Designing a minibinder against a Streptomyces anti-sigma factor antagonist

The target was an anti-sigma factor antagonist from Streptomyces, or possibly one domain of it. The site was a mostly helical surface that mixed hydrophobic side chains with arginines.

The target sequence: MGTHHVTFGLRHRTMGDTLLLLPRGELDAWADQELFPRIADLLDRPGDPALSGVVVDLGAVTFLDAGGLRLLVRLRNRTCLSGTELRLARTPAKVRRVLRLSRLERTFTFLDEPRSPCDKASGRGVPA

The starting binder, 64 residues long: MKIIEIEKDDQIFYFFKSGGKFILKIFDKKEGDYLFLVFDKEDIKLYVELILKEYYDEVIKLLQ

Backbone model:
């Protein structure tokens, strides 16, 4: 009970209009139950400007099972409903393998680094 | 014990229930590799809806 809670964590920060999520450790059913409500709250903060993107940096994730898949799928579903772009960065090979074999790889967008807020804030202002 | 076998593309999915948990074994013929995932009921429903939705009713009915 208590020891399982110390095997995962979450750091986050907002970079422009992009929320960067840095989970760490073992992403399992306990991680899903603990972390998803916190992430959902970050996505739905009243009064905050609308986010255009979420990047999940998986570089510190050491293990992922069905519970961790649920976490990622729930996040994908949530961001899809809100029109927010979701990307996975620094995905470890063992996590990538789980996503690939489970046929979920194609449902995510992969990125080598978090999206820079400067790309959006270039100040052009021209709609199209 | 009832095992549901579904072949889709280059993979074979085996669904079965054991000890109150739902087990999915995926054999990938292209990679020659297996993946085992253990779900609770809500997780396997979410997964099948997303990845194998044409088989959803079959999988859920037989796992009951």

On the target, Ala66, Leu69, Val73, Val98, Leu101 and Leu104 supplied the nonpolar surface, alongside Ser102 and the charged Arg70, Arg97, Arg100 and Arg103. Every structure and binding effect described here was computed, not measured. Each design was made by mutating the incumbent, the best binder so far, and was compared with it.

The first design combined Val38Ile and Glu42Asp, and its rank was essentially unchanged. Position 38, on the binder's fourth strand, only grazed the target's Ala66 with either side chain. Shortening position 42, in the binder's helix, removed a marginal contact with the target's Arg70. Both positions seemed peripheral, and the starting binder remained the incumbent.

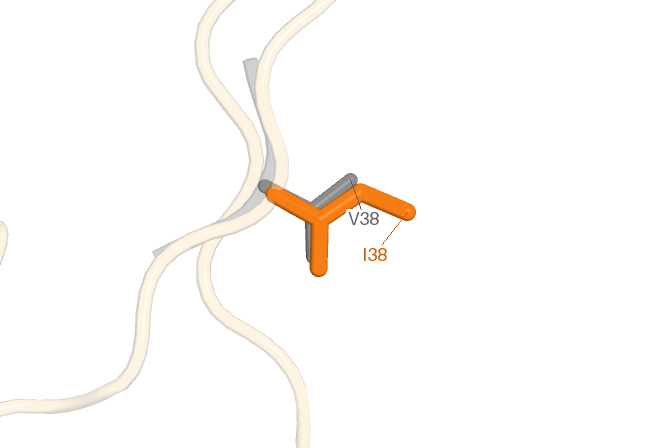
Val38Ile, with no target residue near enough to draw; close-ups show old side chains in gray, new ones in orange and target residues in blue. Dashes in these pictures mark polar contacts in a single prediction; a bond that most other predictions lack is treated as absent in the text.

Asp33Lys with Leu46Val was disfavored by the calculation. On the fourth strand, Asp33 had formed a salt bridge with the target's Arg97. Lysine put a like charge there instead, and the neighboring Tyr34 lost its backbone hydrogen bond to that arginine. In the helix, the shorter valine only brushed the target's Val73, which leucine had rested against. Either mutation could have contributed.

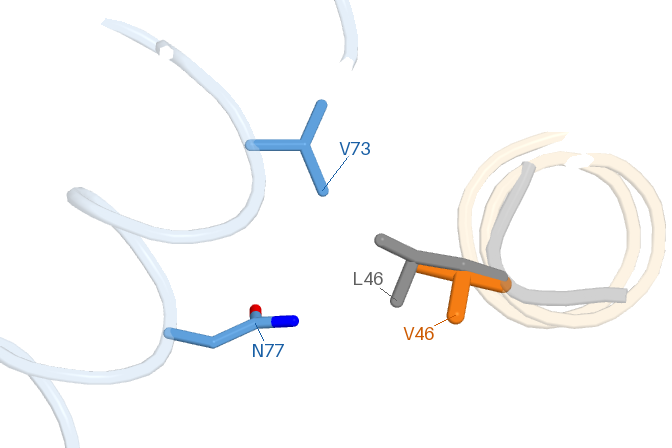
Leu46Val beside the target's Val73 and Asn77, with the old binder laid onto the new pose.

Tyr34Gln, on its own, was predicted to stabilize the complex. This fourth-strand residue bonded to the target's Arg97 through its backbone, as glutamine continued to do, while the binder's Leu35 lost contact with the target's Ser102. The contacts did not explain the gain. This design became the incumbent.

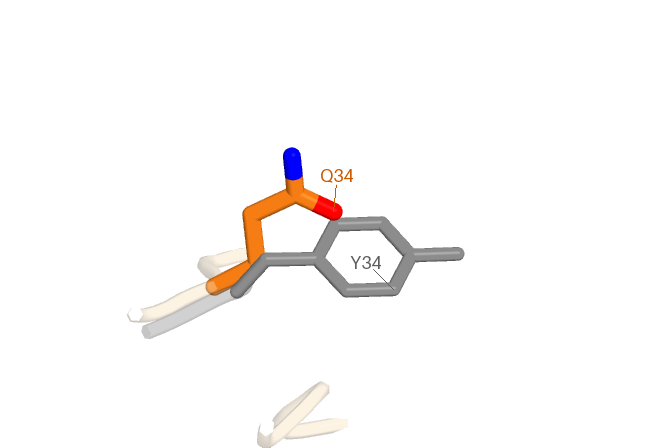
Tyr34Gln, with no target residue close enough to be drawn.

Asp33Phe ranked far worse. The ring lay against the target's Arg97 but could not replace the salt bridge. Contact with the target's Leu101 also disappeared, as did the backbone hydrogen bond from the binder's Gln34. The acid probably helped hold this stretch of strand against the arginine.

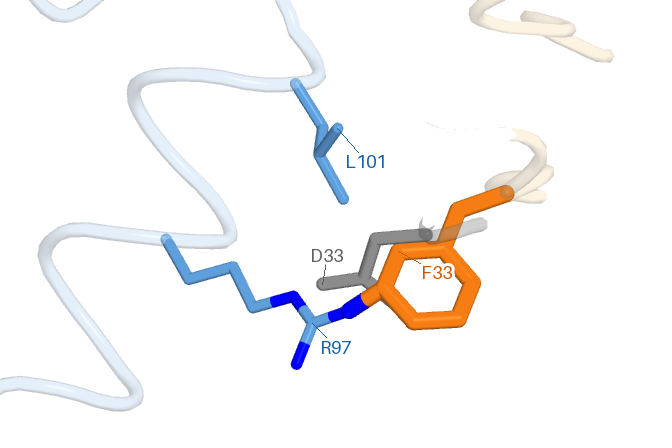
Asp33Phe with the target's Arg97 and Leu101.

Gln11Leu, Asp43Ile and Leu46Thr together were predicted to be highly damaging, and the binder could not be placed reliably. Gln11, on the second strand, had hydrogen-bonded to the target's Arg103 and Leu101 backbone, which a leucine side chain cannot do. Isoleucine removed the charge that paired helix position 43 with the target's Arg70. Leu46 had no consistent contact in this incumbent. The individual effects could not be separated.

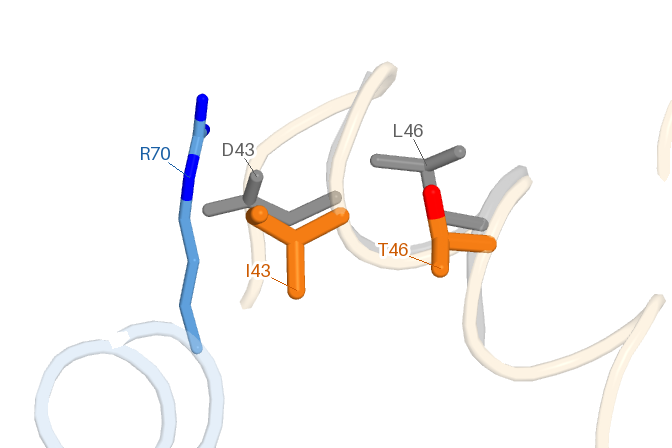
Asp43Ile and Leu46Thr near the target's Arg70, laid onto the earlier pose.

The calculation favored Asp9Gln with Asp43Ser. In a binder loop, position 9 exchanged its salt bridge to the target's Arg103 for a hydrogen bond. Ser43 stayed against the target's Arg70 without the charge pairing. Burying a charge costs hydration, so neutral polar groups may have served as well here, though neither mutation was tested alone. Both were carried forward.

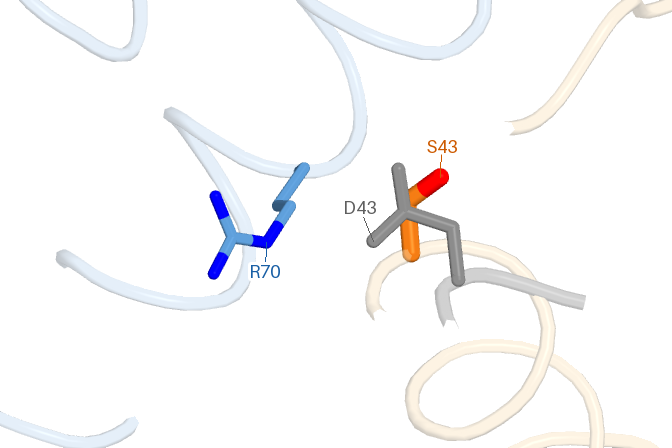
Asp43Ser beside the target's Arg70.

A large drop in rank followed Ile26His, Asp33Val and Tyr47Gln, with no trustworthy pose. Ile26, on the third strand, had touched the target's Ser102. Tyr47, in the helix, had hydrogen-bonded to that serine's backbone and lain against the target's Leu104. Changing both, while removing the acid facing Arg97, plausibly disturbed too many supports at once.

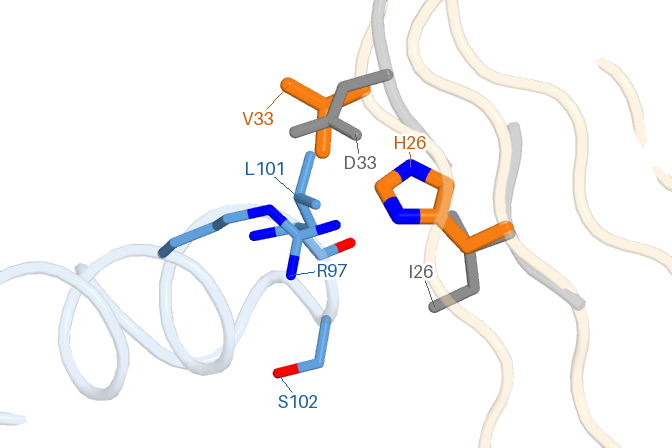
Asp33Val and Ile26His laid onto the earlier pose, with the target's Arg97, Leu101 and Ser102.

Lys8Leu, Leu37Phe and Ile51Glu were predicted to destabilize the complex greatly. Leucine on the first strand removed a like charge near the target's Arg103. On the fourth strand, Phe37 reached beyond the target's Asp65, Ala66 and Leu69 to Val98 and Ser102, while Glu51 in the helix added a hydrogen bond to the target's Thr107. However, the binder's Gln9 lost its bond to Arg103, and its Glu31 lost the salt bridge to Arg100. The larger ring may have shifted the fit, or the new acid may have sat poorly against the target's Leu104.

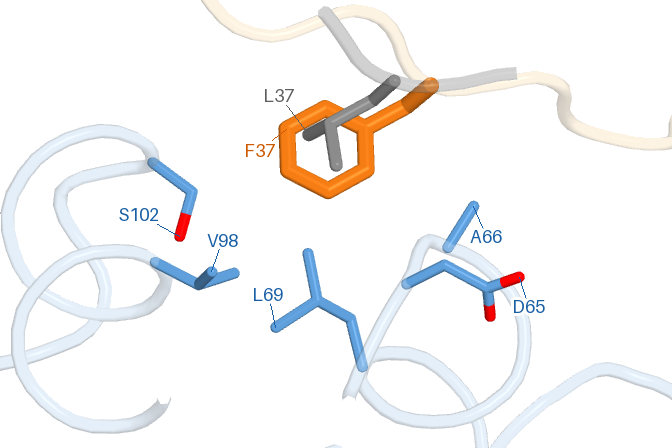
Leu37Phe among the target's Asp65, Ala66, Leu69, Val98 and Ser102.

With Leu35Asp and Glu42Asp, the design ranked far worse and its placement was uncertain. Leu35, on the fourth strand, had covered the target's Val98 and Leu101, a nonpolar patch ill suited to a carboxylate. Since Glu42Asp had been tolerated in an earlier pairing, position 35 was the likelier cause.

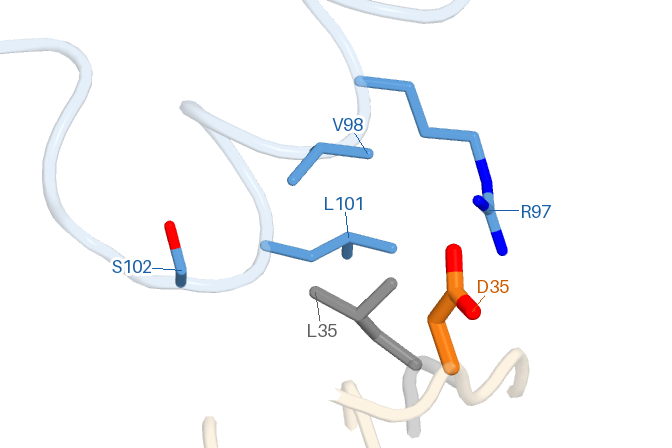
Leu35Asp laid onto the earlier pose, with the target's Arg97, Val98, Leu101 and Ser102.

Glu31Met with Val38Ser ranked worse. Glu31 had reached from a loop to form a salt bridge with the target's Arg100, whereas the uncharged methionine only skimmed Arg100 and Leu101. Position 38 stayed at the fringe of the target's Ala66. The lost charge pair was the more visible explanation, although serine also suits a strand less well than valine.

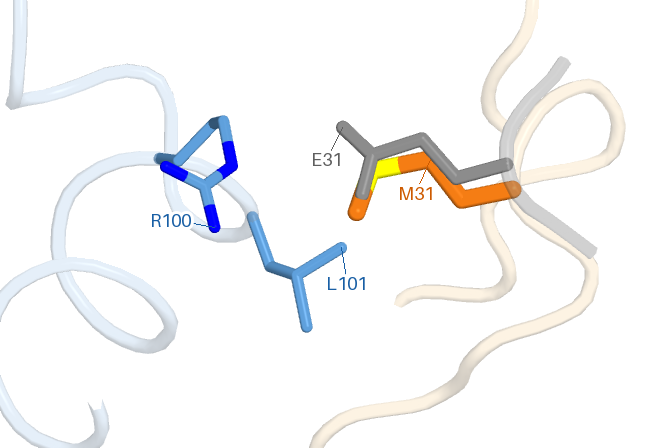
Glu31Met near the target's Arg100 and Leu101.

The single mutation Ser43Ile was strongly disfavored by the calculation. Isoleucine touched the target's Arg74 as well as Arg70, but the binder's Leu50 came away from Val73 and its Glu31 fitted less closely against Arg100. With aspartate and serine both accommodated here, the branched hydrophobic group may have been too bulky or too nonpolar for these arginines.

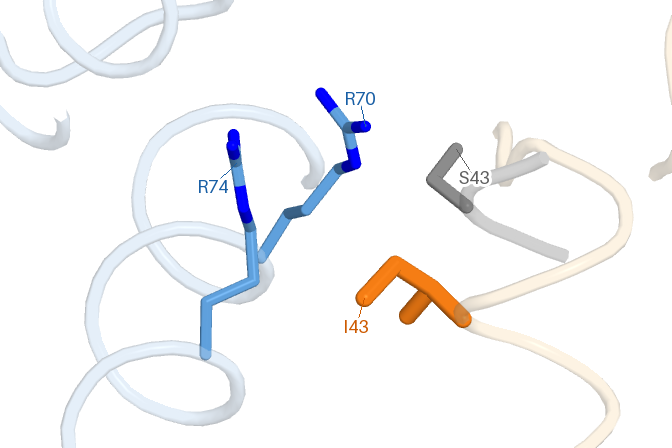
Ser43Ile with the target's Arg70 and Arg74.

Leu46Tyr and Tyr47Asn, neighbors in the helix, were predicted to be very damaging, and no dependable pose emerged. The first put a large ring where leucine had met the target's Val73. The second left a side chain probably too short to reach the target's Ser102 backbone and cover Leu104.

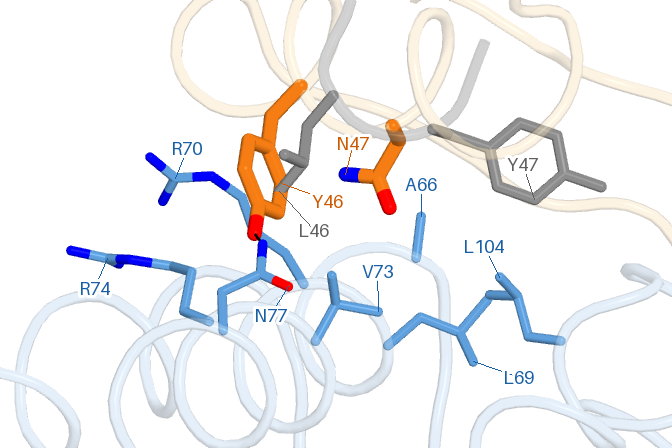
Leu46Tyr and Tyr47Asn with target residues including Arg70, Val73 and Leu104.

Leu37Ser alone was predicted to destabilize the complex severely, leaving the binder's position unresolved. Leucine had sat against the target's Asp65, Ala66 and Leu69. A small hydroxyl side chain would leave that space unfilled, suggesting that this strand position was a hydrophobic anchor.

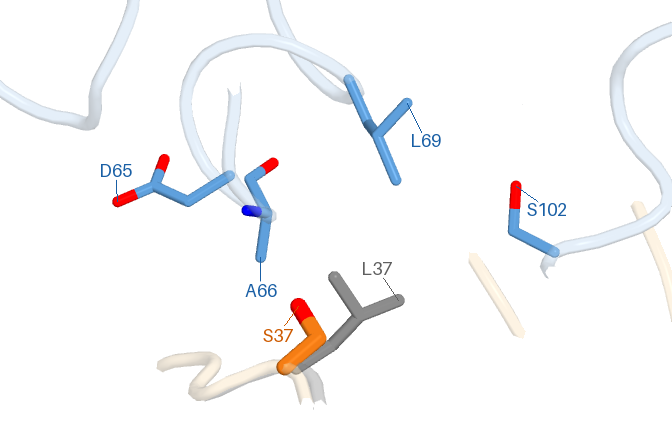
Leu37Ser laid onto the earlier pose, with the target's Asp65, Ala66, Leu69 and Ser102.

Phe13Tyr with Tyr47Leu ranked far worse, also without a credible pose. The first added a hydroxyl to a second-strand ring that had lain against the target's Arg103. The second kept position 47 hydrophobic but removed its hydrogen bond to the target's Ser102. Replacing Tyr47 had now accompanied a large loss three times, though always alongside other mutations.

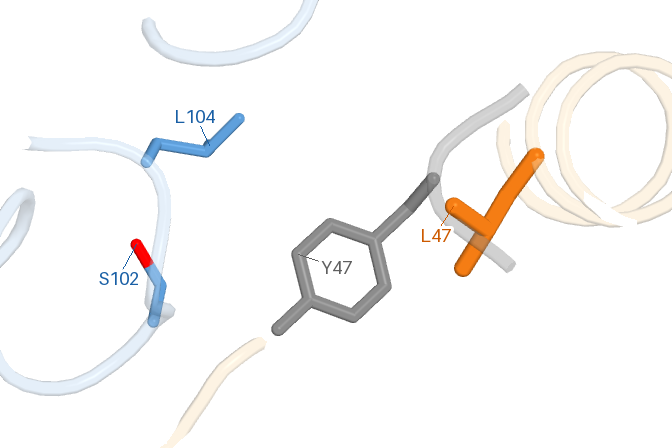
Tyr47Leu laid onto the earlier pose, with the target's Ser102 and Leu104.

The calculation disfavored the combination of Gln11Tyr, Asp33Glu and Phe39Trp. Glu33 preserved the salt bridge to the target's Arg97. On the fourth strand, where phenylalanine had simply touched the target's Ala66, Trp39 hydrogen-bonded to its backbone and reached Leu69, Arg70 and Val73. The binder's Asp40 also gained a salt bridge to Arg70. But Tyr11, while still bonded to Arg103, lost the Leu101 backbone bond, and the binder's Lys8 and Asp28 left Arg103 and Leu101, respectively. Those losses may have outweighed the gains.

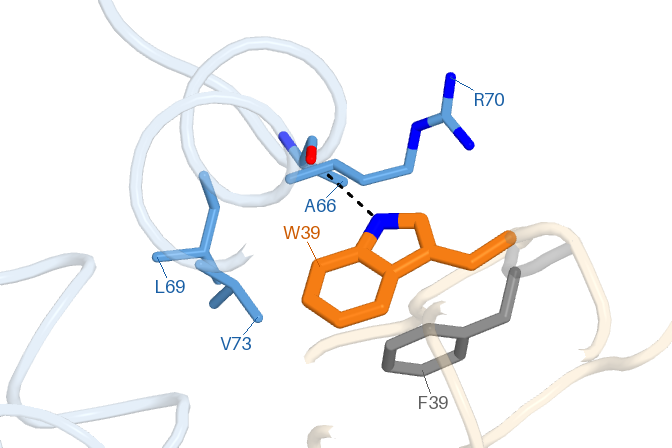
Phe39Trp with the target's Ala66, Leu69, Arg70 and Val73, the old binder laid onto the new pose.

Glu7Lys, Leu50Gln and Ile51Val together were predicted to be advantageous. Position 7, on the first strand, had no lasting target contact before or after. In the helix, Gln50 kept contact with the target's Val73 but gave up Leu104, and the smaller Val51 still met Arg103 and Leu104. The contacts offered no clear reason for the improvement, and all three mutations were kept.

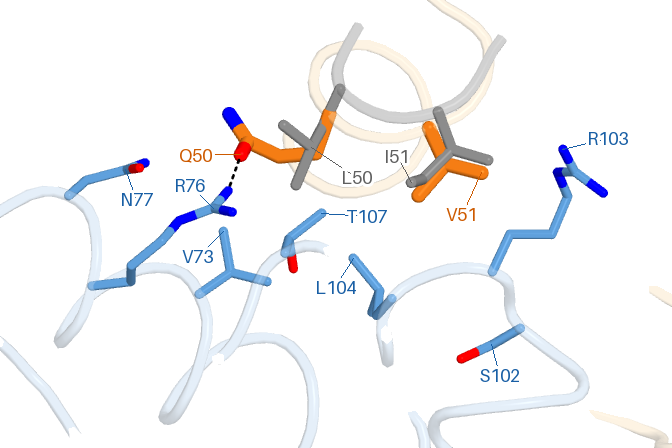
Ile51Val and Leu50Gln with target residues including Val73, Arg103 and Leu104.

That design was the best overall, carrying Glu7Lys, Asp9Gln, Tyr34Gln, Asp43Ser, Leu50Gln and Ile51Val. It ranked far better than the start, and its interface was predicted with confidence.

The final sequence: MKIIEIKKQDQIFYFFKSGGKFILKIFDKKEGDQLFLVFDKESIKLYVEQVLKEYYDEVIKLLQ

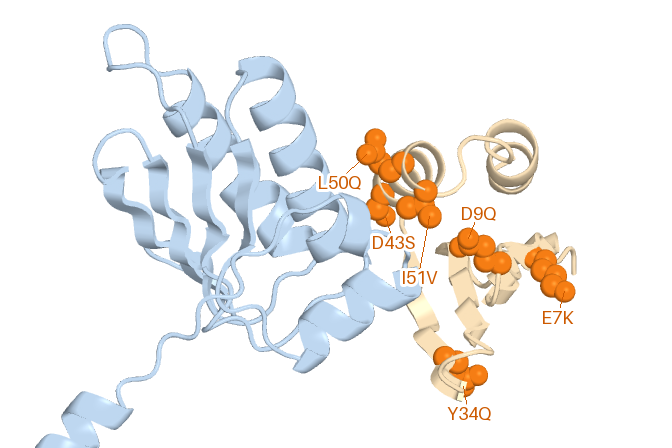
The final complex, with the target pale blue, the binder pale orange and the mutated side chains as orange spheres.

For this target, the predictions favored leucines at binder positions 35 and 37 to cover the nonpolar surface, and an acid at 33 facing Arg97. The evidence was direct for 33 and 37. Combined mutations also supported an acid at 31 facing Arg100, and Gln11 and Tyr47 to hydrogen-bond with the backbone of the target's Leu101 and Ser102. A small polar residue suited position 43, and glutamine was preferred to tyrosine at 34. Glutamines at 9 and 50 and valine at 51 were favored as parts of combinations.

The calculations argued against small polar or charged residues at 35 and 37, loss of the acid at 33, and isoleucine at 43. They also counseled caution with added bulk, since larger side chains at 37, 39 and 43 reached more of the target, yet those designs lost contacts elsewhere and ranked worse.